The starting design was a 72-residue minibinder modelled against gamma-L-glutamyl-butirosin B gamma-glutamyl cyclotransferase from Roseimaritima, or possibly one domain of it.

Target sequence: MNAEWFFVYGTLKCGQCREMCWPATPLQVQTGFVRGSLIDLVDYPGLLPGEDWVRGEIWQIAAPQVTETLRVLDAIEGYQVAGGSDNLYDRRRVEVYRAMEDRQPTVTAYTYWYVAPHPHSATLVPRSPQRDYLEWPTGETS

Starting design: NRERGERPNSREARAFSIALKKIMKGLMYGGEEERERAERDLRELYEKYKDRLEEPVLRFVEKLMRANGLMN

Backbone model:
Amino acid sequence: MNAEWFFVYGTLKCGQCREMCWPATPLQVQTGFVRGSLIDLVDYPGLLPGEDWVRGEIWQIAAPQVTETLRVLDAIEGYQVAGGSDNLYDRRRVEVYRAMEDRQPTVTAYTYWYVAPHPHSATLVPRSPQRDYLEWPTGETS
Amino acid sequence: NRERGERPNSREARAFSIALKKIMKGLMYGGEEERERAERDLRELYEKYKDRLEEPVLRFVEKLMRANGLMN
Repeated sequence: MNAEWFFVYGTLKCGQCREMCWPATPLQVQTGFVRGSLIDLVDYPGLLPGEDWVRGEIWQIAAPQVTETLRVLDAIEGYQVAGGSDNLYDRRRVEVYRAMEDRQPTVTAYTYWYVAPHPHSATLVPRSPQRDYLEWPTGETS
Repeated sequence: NRERGERPNSREARAFSIALKKIMKGLMYGGEEERERAERDLRELYEKYKDRLEEPVLRFVEKLMRANGLMN
């Protein structure tokens, strides 16, 4: 089993409230971009299909720790292999770019796509006039 | 076998995830009342699921409880 990359874009990022959920120290953490859109579910975001750039982080997990990491992250994201329409998120692979200008992705990573119904309070994260990417949290951090 | 620590079904797994997200927000960002509610909810979540979680997930929940003074 090789080391694996995880693309995270919400509460699992450095400095966010679920950073402590990672069962192991990553080999490295880098900025990454994926094609998609973001939904703001107030307490956490969701990655949706789309043509925008979504900025997040790629976390590299060493091979001996990948299985445990998948089990923990699947549980906290409400994903089961046979969960179907009951899943909150689905785990899938995604092509991650190091920079939006790159013609080729840097890595393939696991990520969690939002697949549950959109609650009434949910809003799409708007494009910023100052940035060419979507990011959560959407506001000024203090 | 299913009777011995049967894993949460998919609806329960979704509910577990939603509850845990709310709990962790309350622990991290809540005021005194919100944090106390999150602590009670974490205890209830632990008691409801502790015999049914995979070991890595159980270890994480217990780690979270210890970090917040809810377990020794």

The binder's helix 1 lay across the target. Its early residues S10, R11 and R14 gathered around target D86, its middle passed target I76 and E77, and M24, M28 and Y29 met the patch from target C17 to C21. Helix 3 and the loop before it faced the target helix bearing E68, R71, V72 and A75. All structures and binding outcomes here were computed, and none was tested by experiment. Each candidate was made from the best design so far, the baseline, and compared with it.

## Candidate 1: K48R

Binding with K48R was predicted to improve. This helix 2 position made no lasting contact with the target as lysine or as arginine. Elsewhere, binder L20 lost touch with target I76, and binder M24 with target M20, so the contacts did not explain the gain. R48 joined the baseline.

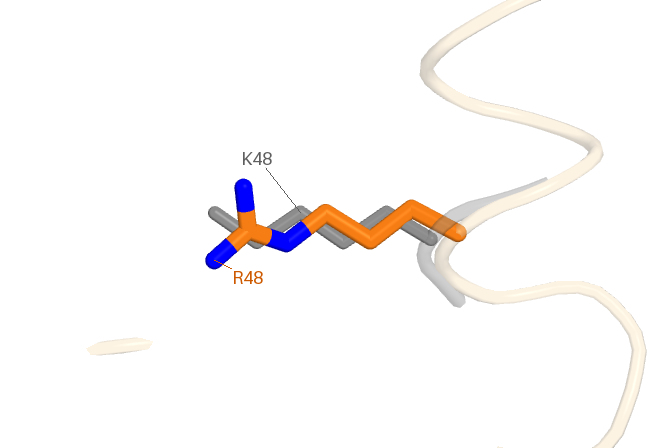
K48R, with no target residue near enough to draw; close-ups show the old side chain in gray, the new in orange and target residues in blue. Throughout, dashed lines are the polar contacts of just the one model drawn; a bond that most other predictions lack is treated as absent in the text.

## Candidate 2: M24W and M28I

For M24W with M28I, the model reported greatly impaired binding. In helix 1, M24 had rested against target C21, and tryptophan spread onto C17 and R18 too. Meanwhile, isoleucine at 28 only grazed target C17, where methionine had settled. Flexible methionines may fit this patch better than rigid or branched side chains, though neither change was tested alone. Both were dropped.

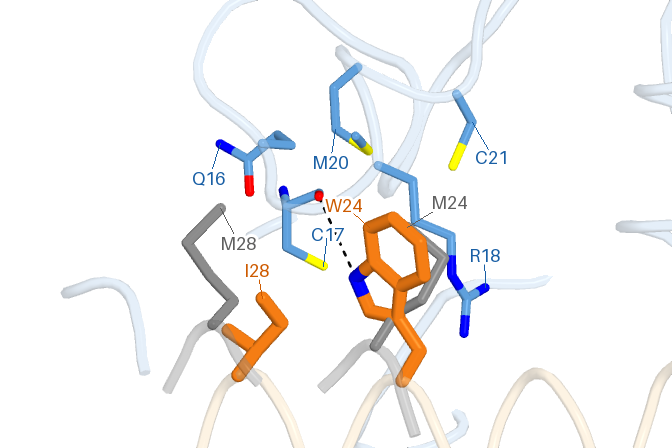
M24W and M28I beside target Q16, C17, R18, M20 and C21.

## Candidate 3: E54Q and F60D

Swapping in E54Q and F60D gave a much weaker predicted binder, which could not be placed reliably on the target. Loop residue E54 had formed a salt bridge with target R71, and F60 in helix 3 had lain against target C21, V72 and I76. Glutamine removed the bridging charge, while aspartate brought charge to a hydrophobic site. Either could have done the damage, and neither was kept.

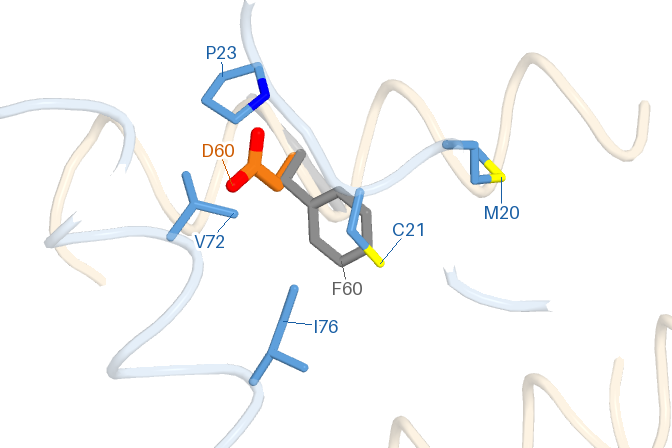
F60D laid onto the baseline's pose, near target M20, C21, V72 and I76.

## Candidate 4: R14K and E54Y

The next changes were R14K and E54Y, and the computed outcome was a steep decline in binding. Position 14 in helix 1 moved its contact from target D86 to L88, and binder S10 traded its hydrogen bond to D86 for one to Q80. Y54 touched and hydrogen-bonded to target R71 but could not form a salt bridge. Weaker pairing at either charged site might account for the result. The baseline stood.

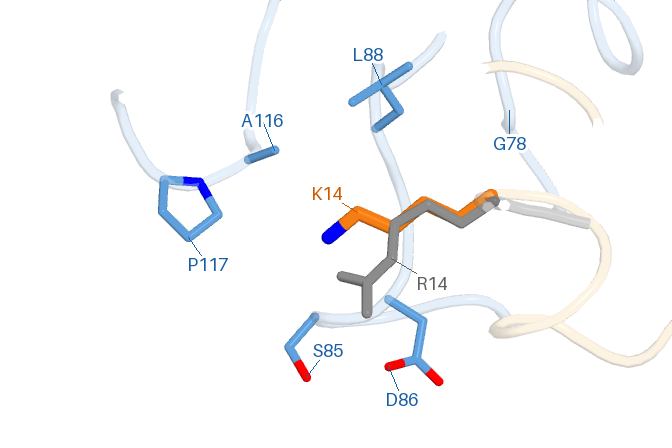
R14K with target S85, D86 and L88 among the surrounding residues.

## Candidate 5: E54R

Against the baseline, E54R was predicted to lose heavily on binding, and no dependable pose emerged. It put a positive side chain where glutamate had paired with the positive target R71. This lone change suggested that position 54 needed its negative charge, consistent with the glutamine and tyrosine candidates. E54 stayed.

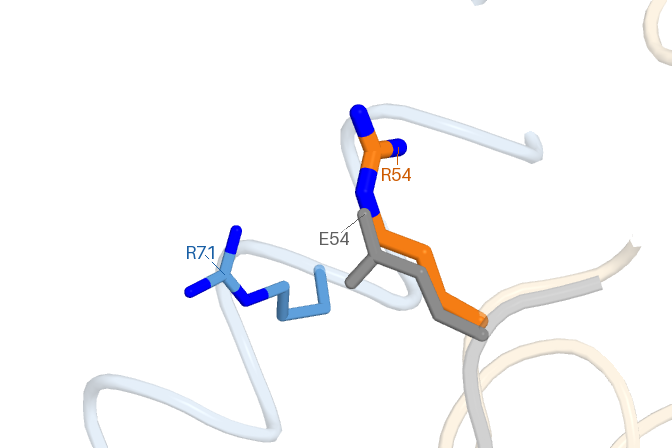
E54R laid onto the baseline's pose, beside target R71.

## Candidate 6: S17A

With S17A, the model expected better binding. In the middle of helix 1, serine had hydrogen-bonded to the backbone of target I76 and G78, whereas alanine simply nestled against E77. Binder L20 regained target I76, and binder M24 regained target M20. Alanine favors helices and has no hydroxyl to strip of water on burial, which may have outweighed the lost hydrogen bonds. A17 was carried forward.

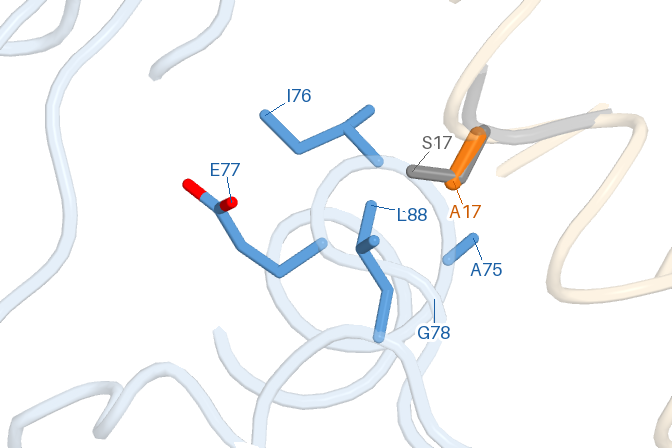
S17A beside target A75, I76, E77, G78 and L88.

## Candidate 7: L20G

Predicted binding with L20G worsened sharply, leaving no trustworthy pose. Leucine had covered target I76, although candidate 1 had fared well without that contact. Glycine also loosens helices and leaves a cavity, so the harm may have extended to helix 1 itself. L20 was retained.

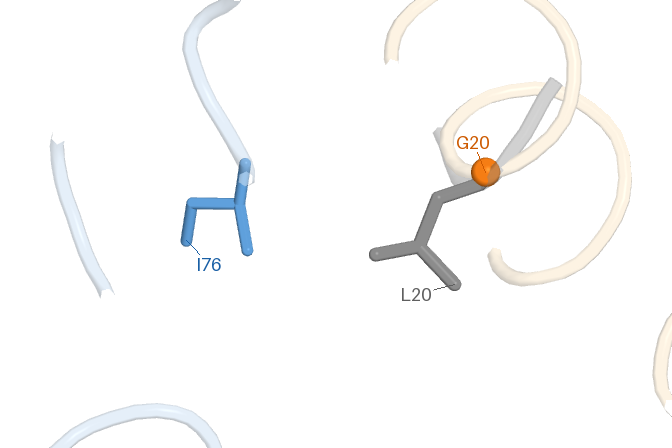
L20G laid onto the baseline's pose, next to target I76.

## Candidate 8: R59Y

The model's verdict on R59Y was severely impaired binding. R59 in helix 3 had made a salt bridge with target E68. With tyrosine the binder had no convincing placement, so it was unclear whether the missing charge or the added ring was responsible. The change was discarded.

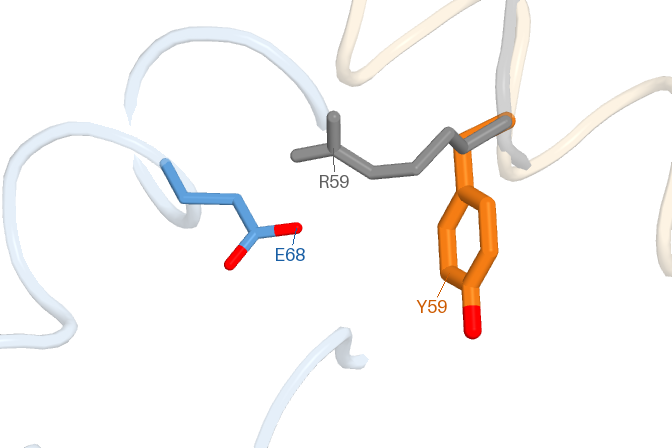
R59Y laid onto the baseline's pose, next to target E68.

## Candidate 9: K25R and F60L

Introducing K25R and F60L produced a stronger predicted binder. In helix 1, arginine preserved lysine's contact and salt bridge with target D43. Leucine at 60 touched only target C21, where phenylalanine had also reached M20, V72 and I76. Binder E54 drew against target R71 as binder P56 left it. Arginine may have paired better with aspartate, or leucine may have let helix 3 settle, but the credit could not be divided. Both entered the baseline.

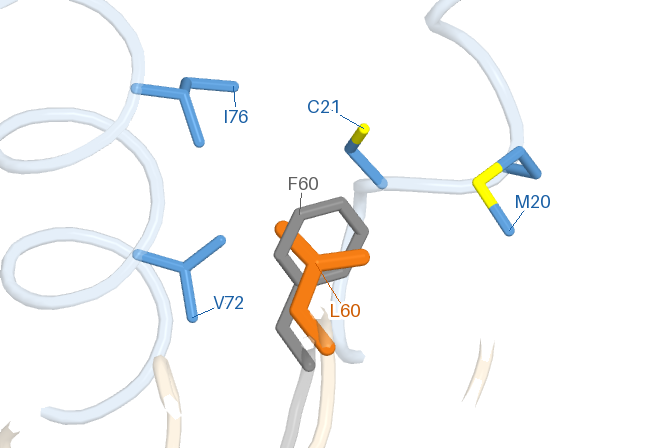
F60L among target M20, C21, V72 and I76.

## Candidate 10: R14I and L64F

R14I and L64F were made together, and predicted binding declined. R14 had hydrogen-bonded to the backbone of target D86; isoleucine could not, and leaned on N87 and L88. Binder S10 also lost its hydrogen bonds to target Q80 and D86 and its contact with G83. In helix 3, F64 added target C21 to leucine's contact with M20. The frayed polar network was a plausible cause, though phenylalanine could have contributed. Neither change was kept.

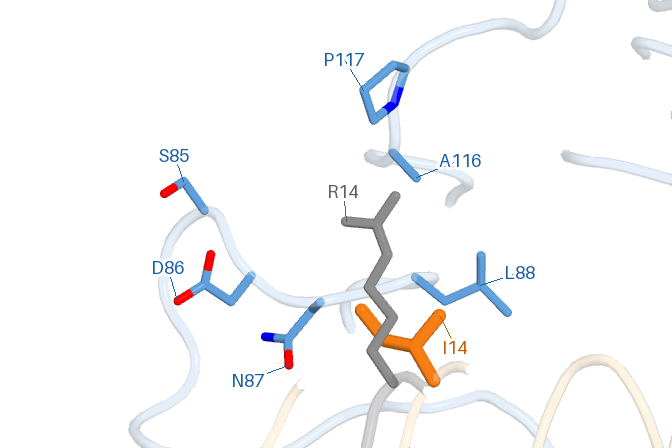
R14I near target S85, D86, N87 and L88.

## Candidate 11: Y29F and L60F

Compared with the baseline, Y29F with L60F was predicted to lose on binding. At the end of helix 1, F29 touched target C17 just as tyrosine had. F60 again extended from target C21 to M20, V72 and I76, and binder P56 returned to target R71. Wider contact was thus no guarantee of a better design. The result fitted a preference for leucine at 60, but the lost tyrosine hydroxyl might also have mattered. Y29 and L60 remained.

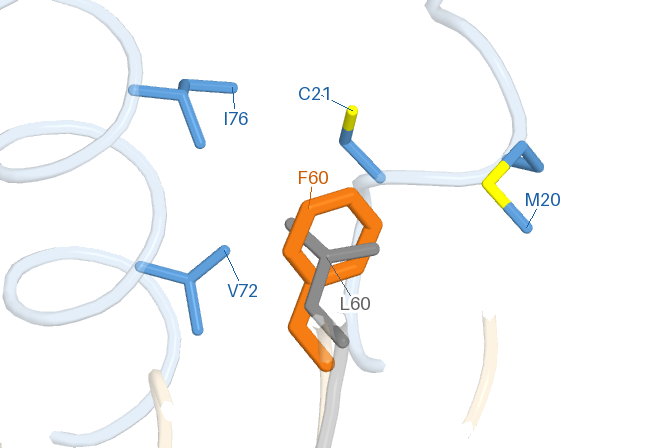
L60F among target M20, C21, V72 and I76.

## Candidate 12: K21R

K21R was expected to leave binding essentially untouched. In helix 1, both side chains bridged to target E77, touched Y44 and sat near the like-charged R18. Arginine exchanged contacts with target R18 and L88 for Y89. Binder A17 slid from target E77 to I76, while binder F16 and L20 lost target A75 and I76, respectively. Conserving the charge apparently made this an even trade, and K21 stayed.

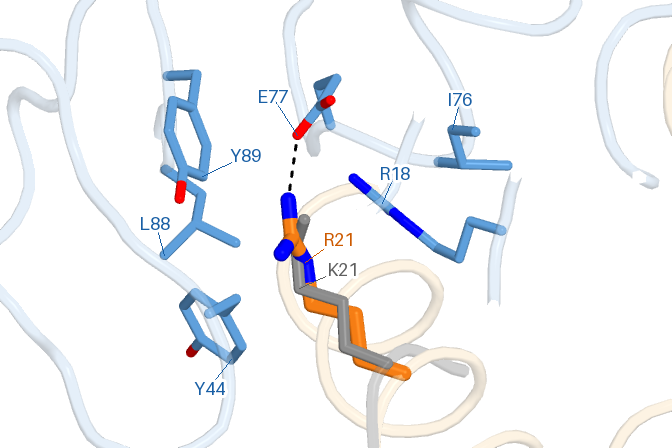
K21R with target R18, Y44, E77, L88 and Y89.

## Candidate 13: A17E

Binding with A17E was predicted to worsen greatly, and the pose became uncertain. Alanine had sat directly against target E77. Glutamate probably crowded this close approach and brought negative charges together. A17 was retained.

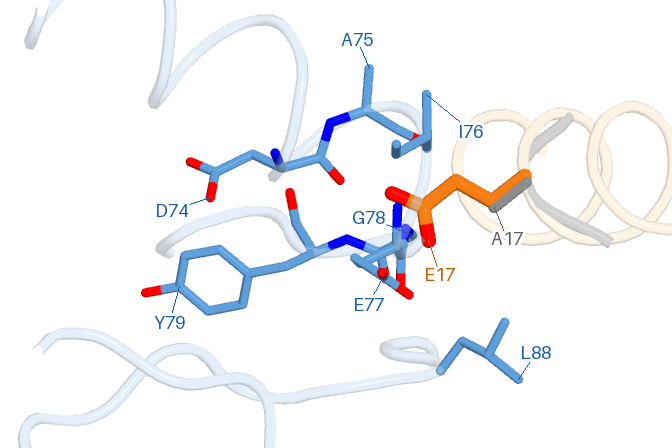
A17E laid onto the baseline's pose, near target D74, I76, E77 and G78.

## Candidate 14: R11K and K21A

For R11K with K21A, the model indicated roughly unaltered binding. K11 maintained the salt bridge to target D86. A21 kept only target Y44, giving up R18, L88 and the bridge to E77. Binder F16, A17 and L20 also lost their contacts with target A75, E77 and I76. Relief from repulsion by target R18 may have offset the lost bridge. The baseline was unchanged.

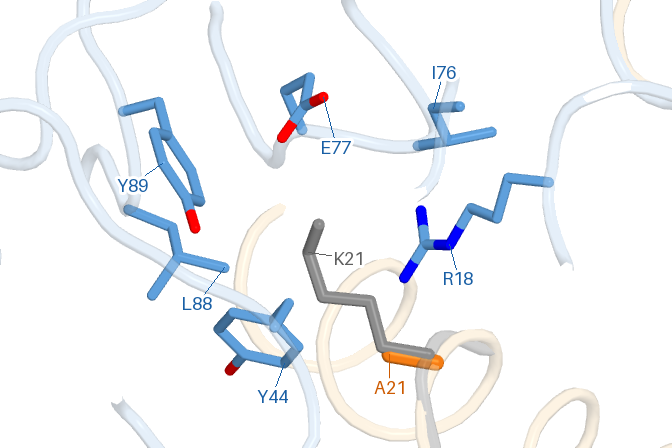
K21A with target R18, Y44, E77, L88 and Y89.

## Candidate 15: V57Y

Putting in V57Y yielded a far weaker predicted binder. Both residues touched target A75 from helix 3, but with tyrosine, binder F16, A17 and L20 came away from target A75, E77 and I76. Those same losses had been tolerated in candidate 14, so they could not alone explain the drop. The ring may have been too bulky to sit opposite A75. V57 stayed.

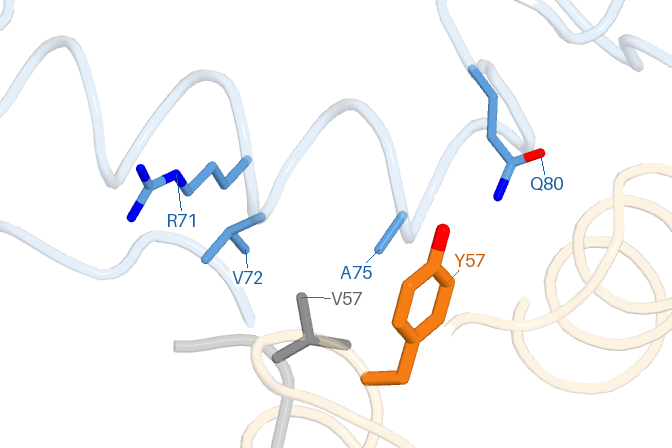
V57Y near target R71, V72, A75 and Q80.

## Candidate 16: R59E

The change R59E made little difference to predicted binding, despite replacing the salt bridge to target E68 with neighboring like charges. Elsewhere, binder K21 settled against target E77, binder M24 reached target C17, and binder R25 hydrogen-bonded to the backbone of target V42, perhaps compensating. The bridge therefore seemed dispensable, and the earlier result with tyrosine more likely reflected its ring. R59 remained in the baseline.

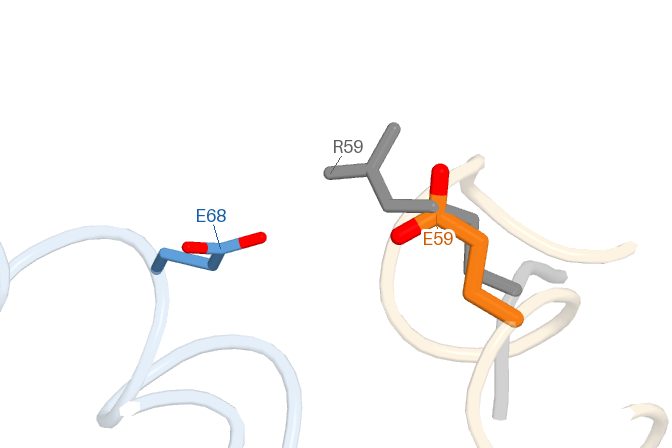
R59E next to target E68.

## Candidate 17: A17V and L64M

Against the baseline, A17V with L64M was predicted to lose on binding. V17 touched target I76 as well as E77, and M64 kept leucine's contact with target M20. The pose shifted: binder I18 gained target Y44 and binder K21 gained target E77 and Y89, but P8 and S10 lost their backbone hydrogen bonds to target Q80, and S10 left G83. Branched valine may have wedged helix 1 aside, though methionine's part was not separated. Both changes were dropped.

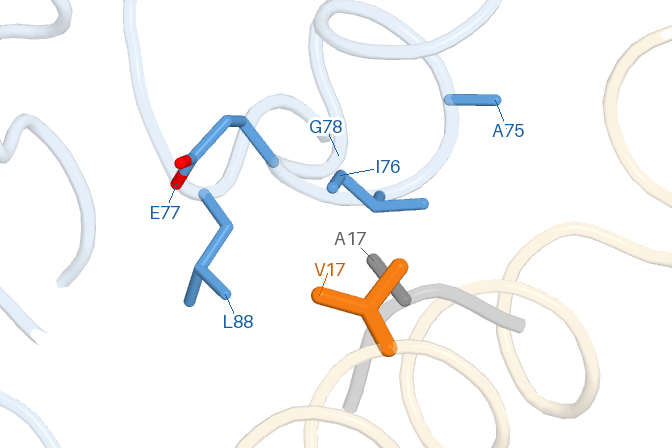
A17V beside target A75, I76, E77, G78 and L88.

## The final design

The best design was candidate 9, carrying S17A, K25R, K48R and F60L. Its modelled interface was confident, and it was predicted to bind far better than the start.

Final sequence: NRERGERPNSREARAFAIALKKIMRGLMYGGEEERERAERDLRELYERYKDRLEEPVLRLVEKLMRANGLMN

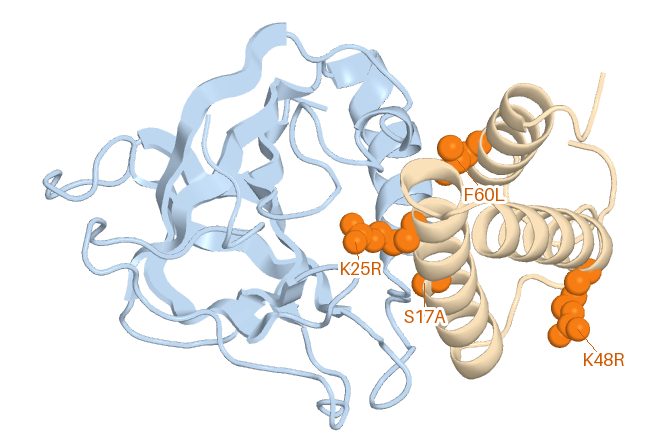
The final complex, with the target in pale blue, the binder in pale orange and side chains that differ from the start as orange spheres.

## What the target wanted

The predictions favored a binder with glutamate at 54 facing target R71, a positive residue at 25 facing D43, and an intact polar network from binder P8, S10, R11 and R14 to target Q80 and D86. Where helix 1 passed target I76 and E77, they favored small alanine at 17 and leucine at 20.

Moderately sized hydrophobic residues appeared to suit the rest: valine at 57 opposite target A75, and methionines at 24 and 28 with leucines at 60 and 64 along the C17 to C21 patch. The evidence for those methionines and leucines came only from paired changes. Arginine at 48 was favored without any steady target contact, while the salt bridges from 21 and 59 seemed optional.

The predictions argued most clearly against glutamate at 17, glycine at 20, arginine at 54 and tyrosine at 57 or 59, and against adding bulk merely to touch more of the target.